Designing a nanobody against a Chitinophagaceae cytochrome c

Let's begin with a phenylalanine. It sits on a helix of our target, a cytochrome c from Chitinophagaceae, with a leucine beside it and charged residues on either side. Our binder is a nanobody. Every structure and every effect on binding that I describe comes from computer prediction, and none from an experiment.

Here is the target: MKKIKLALLALVLIAGTAYGQSKAAPWPEMKAFHSIMAGTFHPAEGGDLKPLRAKADSLFLAAKTWQSSKIPADFKPKETTETLEKLVKQTSVISDKVKGNADDKELTKLISDAHDTFHKIVGECKKTGEHEGNGH

And here is the starting nanobody: QVQLQESGGGLVQAGGSLRLSCAASAATISDYYMGWYRQAPGKERAAAAAAKAGGGTAAADSVKGRFTISRDNAKNTVYLQMNSLKPEDTAVYYCAAFPVDGSGPSYWGQGTQVTVSS

Predicted starting complex, target first:
């Protein structure tokens, strides 16, 4: 009885502390959007808009897919919903502007603004994990 | 309120074609972003194509040049023409409607199976 209780308690404590320090909850749709955002934004910072022109549709579709997914418990629901709506609108505009042959200067501003919106979601819309809780 | 009904899925050989249909009721599709999504076995649901409310379309890189989304406002229906099908296109395909103004819910159909055999 004592050995079983100690083992279960030790497993819970070890798992809780190890995982609590090193992992965030997964959000696959965010990671998918981030991959396309990084692959389009970083080249644009260096003056190369060809990746964005090639992937503007995929960027918009990834934003729409992200918007339709379940918001994880460690994100603020209202702020996350509102900011994802903004991101979808921004990426839709980028898709339209690429099709309309907008110049590199306009597209650079648009992807930079979308990048800022993305960072607002992953930074400011995430609940601060200061600790604790006992709660559970 | 919007109800979406997909049809046109089935079994097709690689290199073949299918046309999916999505009939909408209880709302006019011209007020929505309309999309086709797919979920392959063991994968997350991903967008394949979208038709924007103001006109224009988007297609995922993996289907660009092979899949074409279109609207028929008179029939309140959206289509996905799928050409040059590959085994990797095997998935359940879902129709979706997203509000233009970002307010209110998104709507999803029940899905239709597409199986592409080699």
């Amino acid at each position: 009885m004592k050995k079983i209780k100690l083992a279960l308690l030790a497993l819970v404590l070890i798992a809780g502390t190890a995982y609590g320090q090193s992992k965030a909850a997964p959000w696959p749709e965010m990671k998918a959007f981030h991959s396309i955002m990084a692959g389009t934004f970083h080249p644009a910072e260096g003056g190369d808009l060809k990746p964005l022109r090639a992937k503007a549709d995929s960027l918009f579709l990834a934003a729409k897919t992200w918007q339709s997914s379940k918001i994880p418990a460690d994100f603020k629901p209202k702020e996350t919903t509102e900011t994802l709506e903004k991101l979808v609108k921004q990426t839709s505009v980028i898709s339209d502007k690429v099709k309309g042959n907008a110049d590199d200067k306009e597209l650079t501003k648009l992807i930079s603004d979308a990048h800022d919106t993305f960072h607002k979601i992953v930074g400011e819309c995430k609940k601060t994990g200061e600790h604790e809780g006992n709660g559970h | 309120q919007v109800q979406l009904q997909e049809s046109g899925g089935g079994l097709v050989q690689a290199g073949g074609s299918l046309r999916l249909s999505c009939a909408a009721s209880a709302a006019t599709i011209s007020d929505y972003y309309m999309g086709w999504y797919r979920q392959a076995p063991g994968k997350e649901r991903a967008a394949a194509a979208a038709a924007k409310a103001g006109g224009g379309t988007a297609a995922a890189d993996s289907v660009k040049g092979r899949f074409t989304i279109s609207r028929d406002n008179a029939k309140n229906t959206v289509y996905l023409q799928m050409n040059s099908l590959k085994p990797e296109d095997t998935a359940v395909y879902y129709c979706a409607a997203f509000p233009v103004d970002g307010s209110g819910p998104s709507y999803w159909g029940q899905g239709t199976q597409v199986t592409v055999s080699s």

Numbering runs sequentially along each chain, with no antibody scheme. The binder's loops, CDR1 to CDR3, and its framework all touch the site. Each mutant is made from the best design so far, which I call the template, and is compared with it.

We start with Y33G in CDR1 and F98L in CDR3. Put simply, the pair is predicted to make this binder stick far less tightly. Tyr33 lies against the target's Phe60 and Lys64, and Phe98 against its Lys64 and Ser68. Removing both rings may leave that helix poorly covered, but the mutant has no reliable pose to check.

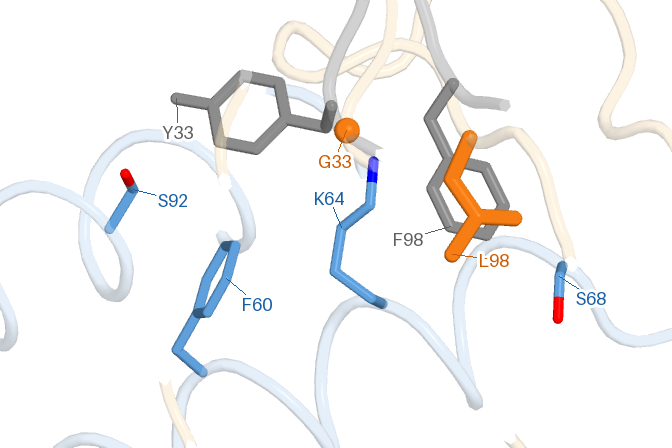
Y33G and F98L near the target's Phe60, Lys64 and Ser68, with old side chains gray, new ones orange and target residues blue. Dashes in these pictures mark polar contacts in a single prediction; the description keeps to bonds found in a majority of the models.

Next come Y33L and, in CDR2, K52T. The computed outcome is a large loss of binding. The binder's Lys52 does three jobs: it rests on the target's Phe60, hydrogen-bonds to the backbone of Ser92 and forms a salt bridge with Asp96. Threonine is short and uncharged, which could matter, though the model cannot place this mutant with confidence.

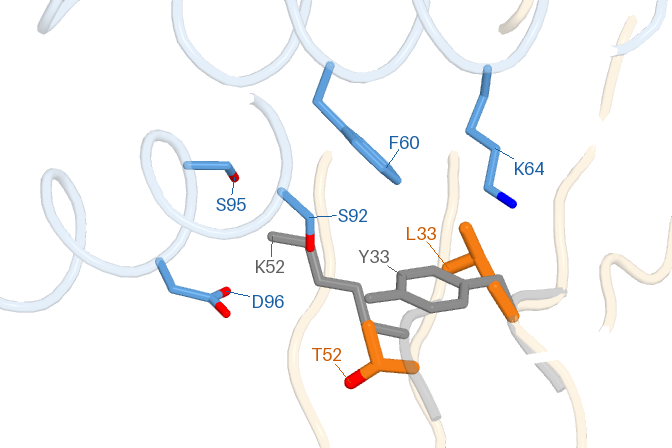
Y33L and K52T laid onto the template's pose, near the target's Phe60, Lys64, Ser92 and Asp96.

Now pair K52T with D101N in CDR3. Modeling suggests that the binder loses much of its affinity. Again no dependable pose emerges. The binder's Asp101 has no lasting contact to give up, so suspicion falls on the missing lysine.

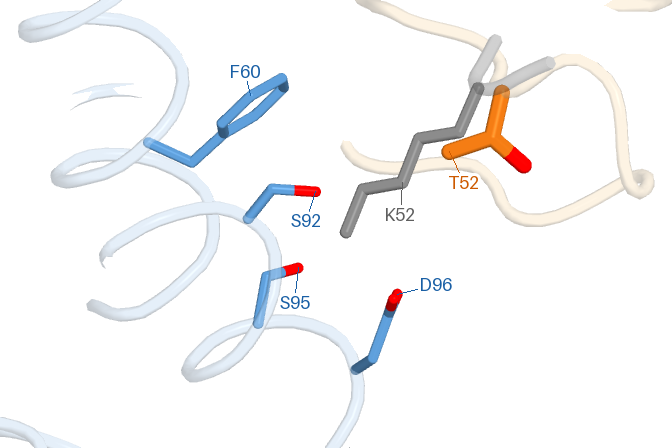
K52T laid onto the template's pose, near the target's Phe60, Ser92 and Asp96.

Take Y33L with G102A in CDR3. In short, the model has this binder sticking more tightly. Leu33 keeps the tyrosine's contacts with the target's Phe60 and Lys64, so a ring seems unnecessary there. Ala102 touches the target's Glu85, where glycine made no steady contact. Either mutation could be responsible, and both enter the template.

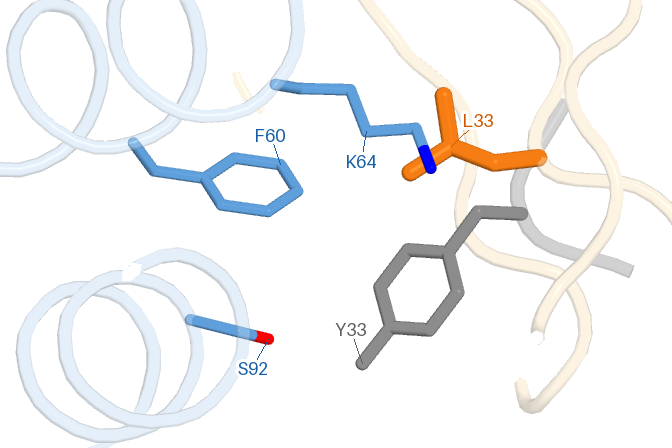
Y33L beside the target's Phe60, Lys64 and Ser92.

We turn to K52E and A59D, both in CDR2. The predicted result is a steep drop in binding. In the template, Lys52 pairs with the target's Asp96, and the backbone of Ala59 bonds to its Asp57. Each mutation puts an acid near an acid, so repulsion is plausible, although the pose is too uncertain to show it.

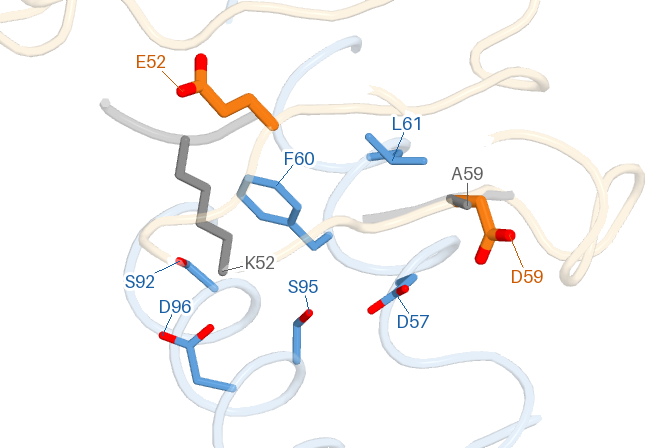
K52E and A59D laid onto the template's pose, near the target's Asp57, Phe60 and Asp96.

Consider T57E and A59Q in the same loop. According to the model, affinity falls sharply. Both positions keep their backbone hydrogen bonds, to the target's Lys99 and Asp57 respectively. What disappears is a salt bridge between the target's Asp57 and the binder's own Lys64, a framework residue that happens to share its name with the target's lysine. That alone may not explain so large a fall.

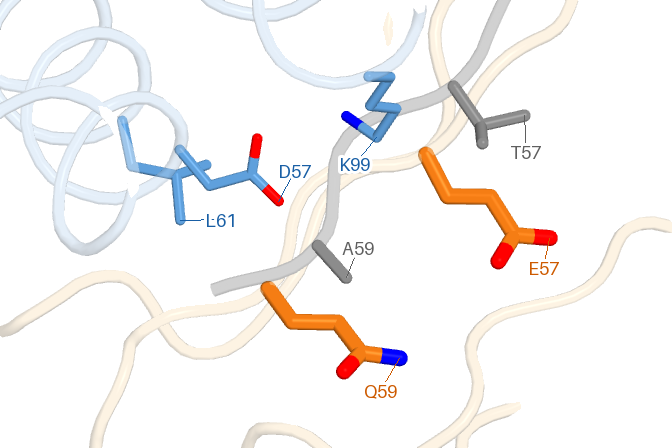
T57E and A59Q beside the target's Asp57, Leu61 and Lys99.

Now we try L33I with D101L. These are expected to make the binder hold on less tightly. Isoleucine, which branches closer to the backbone, still touches the target's Lys64 but no longer its Phe60. Leu101 gains a contact with the target's Glu85, though a greasy side chain offers little to a carboxylate. We cannot separate the two effects.

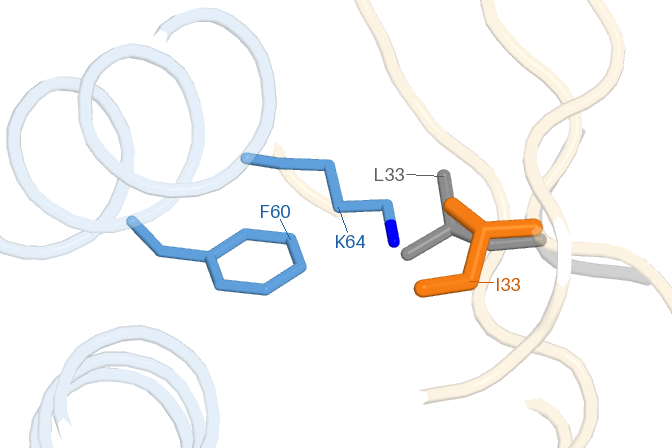
L33I beside the target's Phe60 and Lys64.

Next are A58P in CDR2 and P99R in CDR3. The modeled outcome is a major loss of binding. The binder's Ala58 nestles against the target's Asp57, Phe60 and Leu61, while its Pro99 only grazes the target's Lys64. A new proline might distort that close fit, and arginine brings a positive charge near a positive charge. With no trustworthy pose, both ideas remain guesses.

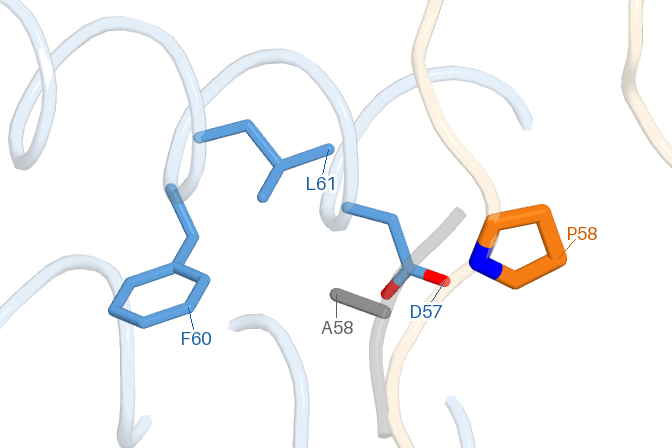
A58P laid onto the template's pose, near the target's Asp57, Phe60 and Leu61.

Then we have L33D with S103A in CDR3. Modeling suggests that the binder gains affinity. Asp33 gives up the target's Phe60, but stays against its Lys64 and now forms a salt bridge with it. Position 103 has no steady contact before or after, and the framework's bridge to the target's Asp57 drops out. The new charge pair is the likeliest explanation, and both mutations go into the template.

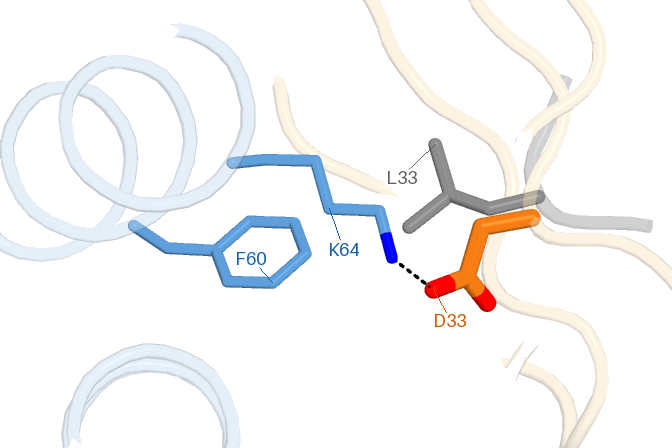
L33D beside the target's Phe60 and Lys64.

Let's combine K52T with F98Y. Put simply, the prediction is a much looser binder. Tyrosine adds only a hydroxyl to the ring that lies on the target's Lys64 and Ser68, whereas threonine removes the charge that pairs with its Asp96. The second looks the more disruptive, but the model settles on no convincing arrangement.

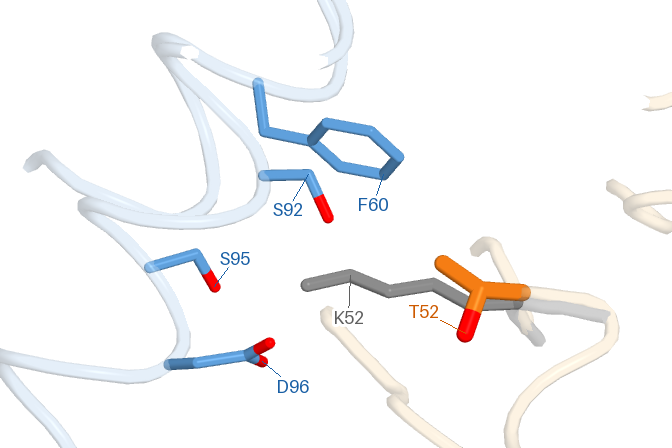
K52T laid onto the template's pose, near the target's Phe60, Ser92 and Asp96.

Here are T57L in CDR2 and S106T in CDR3. The computed outcome is a loss of binding. Leu57 preserves the backbone bond to the target's Lys99, and Thr106 settles against its Ser68, which serine only brushed. The contacts do not account for this loss.

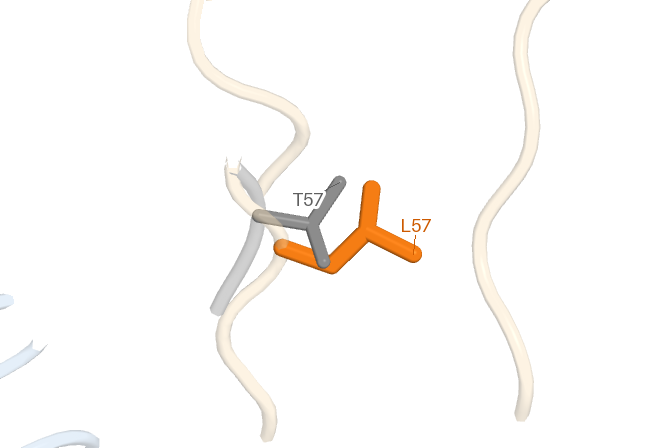
T57L, with no target residue close enough to be drawn.

Now take K52T with F98D. The model suggests that the binder loses a great deal of affinity. Thr52 still touches the target's Phe60 and hydrogen-bonds to its Asp96, but the salt bridge and the bonds to Ser92 are gone. Asp98 trades the ring's packing for a salt bridge with the target's Lys64. The whole binder shifts, so that Asp33 no longer packs against that lysine and framework Tyr37 leaves the target's Thr65.

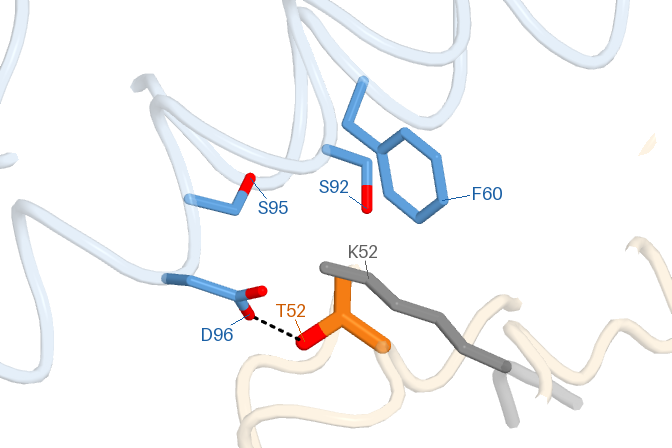
K52T beside the target's Phe60, Ser92 and Asp96.

We move to D33N and A102D. Together they are predicted to loosen the binder's grip greatly. Asparagine lacks the charge for a salt bridge with the target's Lys64, and Asp102 puts an acid where alanine touched the target's Glu85. Both changes look electrostatically unfavorable, though there is no firm pose to confirm it.

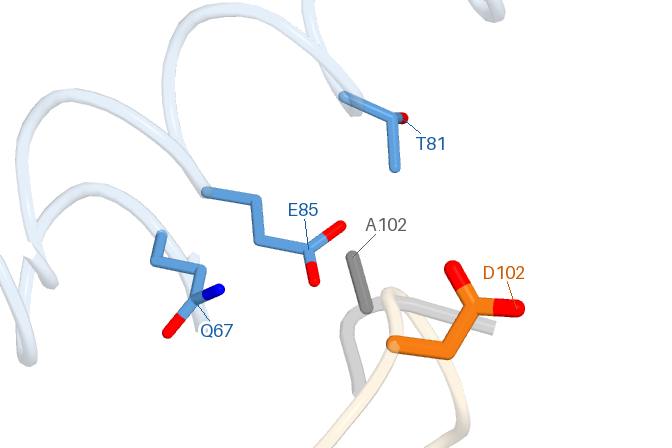
A102D laid onto the template's pose, near the target's Gln67, Thr81 and Glu85.

Next we try K52N and A59L. The expected outcome is a large loss of binding. Like threonine, asparagine has neither the reach nor the charge of the lysine that meets the target's Ser92 and Asp96. Leucine also adds bulk where the binder's backbone bonds to the target's Asp57. The model finds no credible placement.

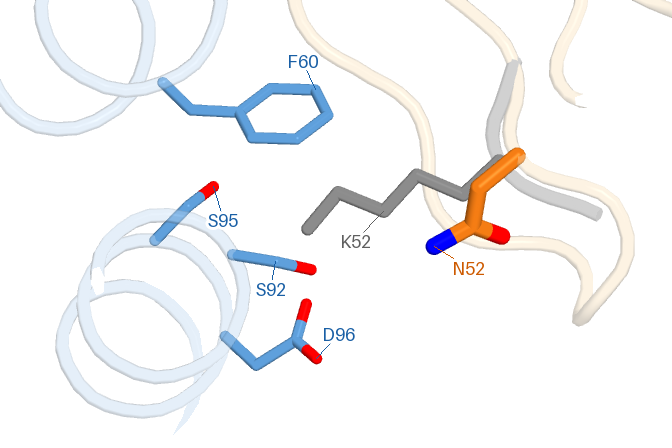
K52N laid onto the template's pose, near the target's Phe60, Ser92 and Asp96.

Consider A58V with F98Y. Modeling suggests that affinity drops a long way. Val58 keeps alanine's target partners, Asp57, Phe60 and Leu61, while Tyr98 stays on the target's Lys64 and swaps Ser68 for Gln67. The framework makes some new contacts, including an approach of its Glu44 to the target's like-charged Glu29. Meanwhile the binder's Asp33 stops packing on the target's Lys64, and its Tyr37 and Lys52 each lose a hydrogen bond. Perhaps the added bulk nudges the interface out of register.

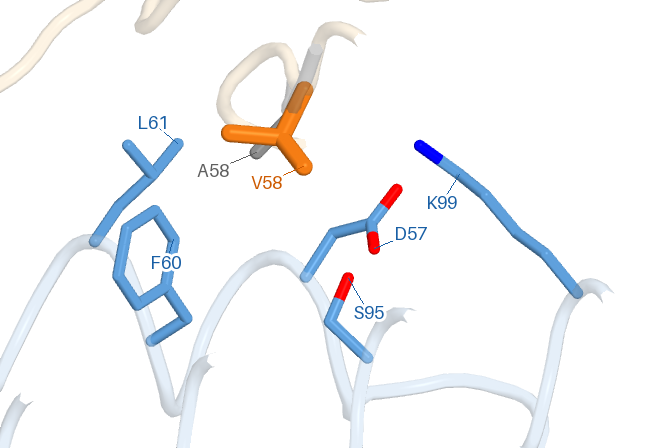
A58V beside the target's Asp57, Phe60 and Leu61.

Now come A50V in CDR2 and A102K. In plain terms, the binder is predicted to stick more tightly. Ala50 hardly reaches the target's Phe60 and Leu61, whereas valine packs against both, plausibly filling a hydrophobic gap. Lys102 only skims the target's Glu85, although their charges are complementary. The framework's salt bridge to the target's Asp57 also returns. Both mutations join the template.

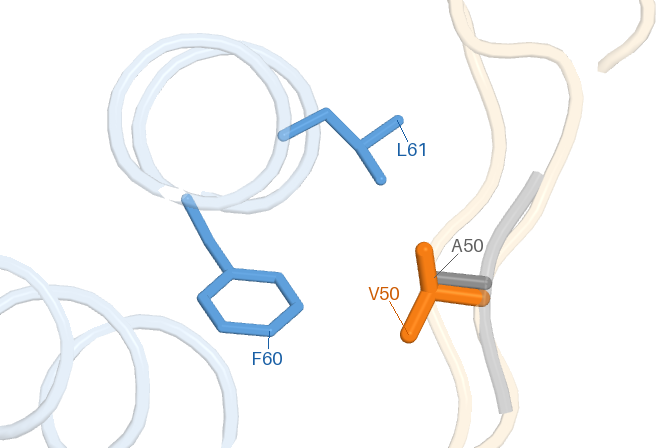
A50V beside the target's Phe60 and Leu61.

Take F98D with A103P. The modeled outcome is a gain in binding. Asp98 exchanges packing on the target's Lys64 and Ser68 for a salt bridge to that lysine, alongside Asp33. Pro103 gives up alanine's faint contacts with the target's Thr81 and Glu85, and may stiffen the loop. In the framework, Glu44 now touches the target's Pro28, and Arg45 and Ala47 hydrogen-bond to its Ser68 and Thr65. The binder's Tyr37 lets go of Thr65, and its Ala59 of Asp57. F98D fared badly alongside K52T, which again points to that lysine, though the template has also changed. We keep both mutations.

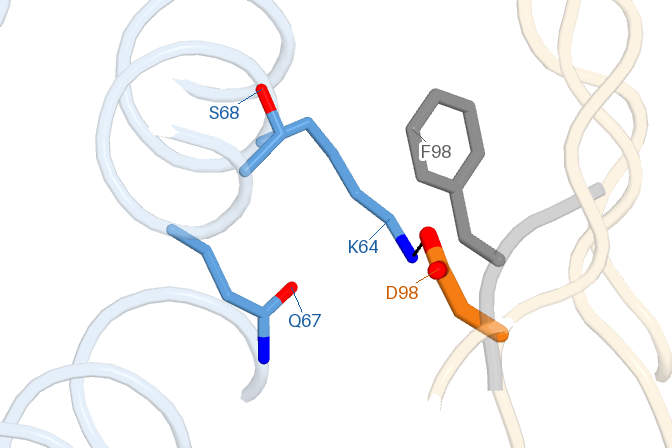
F98D beside the target's Lys64, Gln67 and Ser68.

That gives us the best design of the series, with a confidently modeled interface and far stronger predicted binding than the start. It carries Y33D, A50V, F98D, G102K and S103P.

Its sequence is: QVQLQESGGGLVQAGGSLRLSCAASAATISDYDMGWYRQAPGKERAAAAVAKAGGGTAAADSVKGRFTISRDNAKNTVYLQMNSLKPEDTAVYYCAADPVDKPGPSYWGQGTQVTVSS

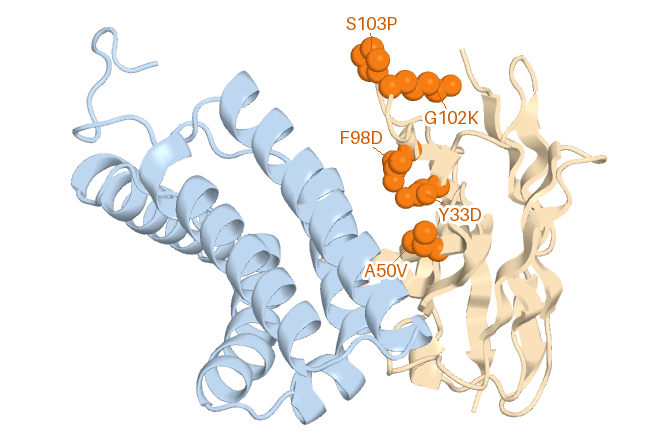
The final complex, with the target pale blue, the binder pale orange and side chains that differ from the start as orange spheres.

So what does this target want? Since the mutations came in pairs, each lesson is an inference. The predictions favor a compact hydrophobic center, with the binder's Val50 and a small Ala58 on the target's Phe60 and Leu61. They favor acids at binder positions 33 and 98, both facing the target's Lys64. Above all, they favor the long, positive Lys52, which crosses the target's Phe60 to reach Ser92 and Asp96. Every mutant that replaces it fares far worse.

Around the rim, the favored design matches charges, with the binder's Asp61, Lys64 and Asp101 meeting the target's Lys55, Asp57 and Lys89 respectively. The predictions argue against putting acids near the target's Asp57, Glu85 or Asp96, and against stripping position 33 to glycine while shrinking 98. They also favor leaving the binder's Thr57, Ala58 and Ala59 alone, since no mutant that alters this stretch improves on its template.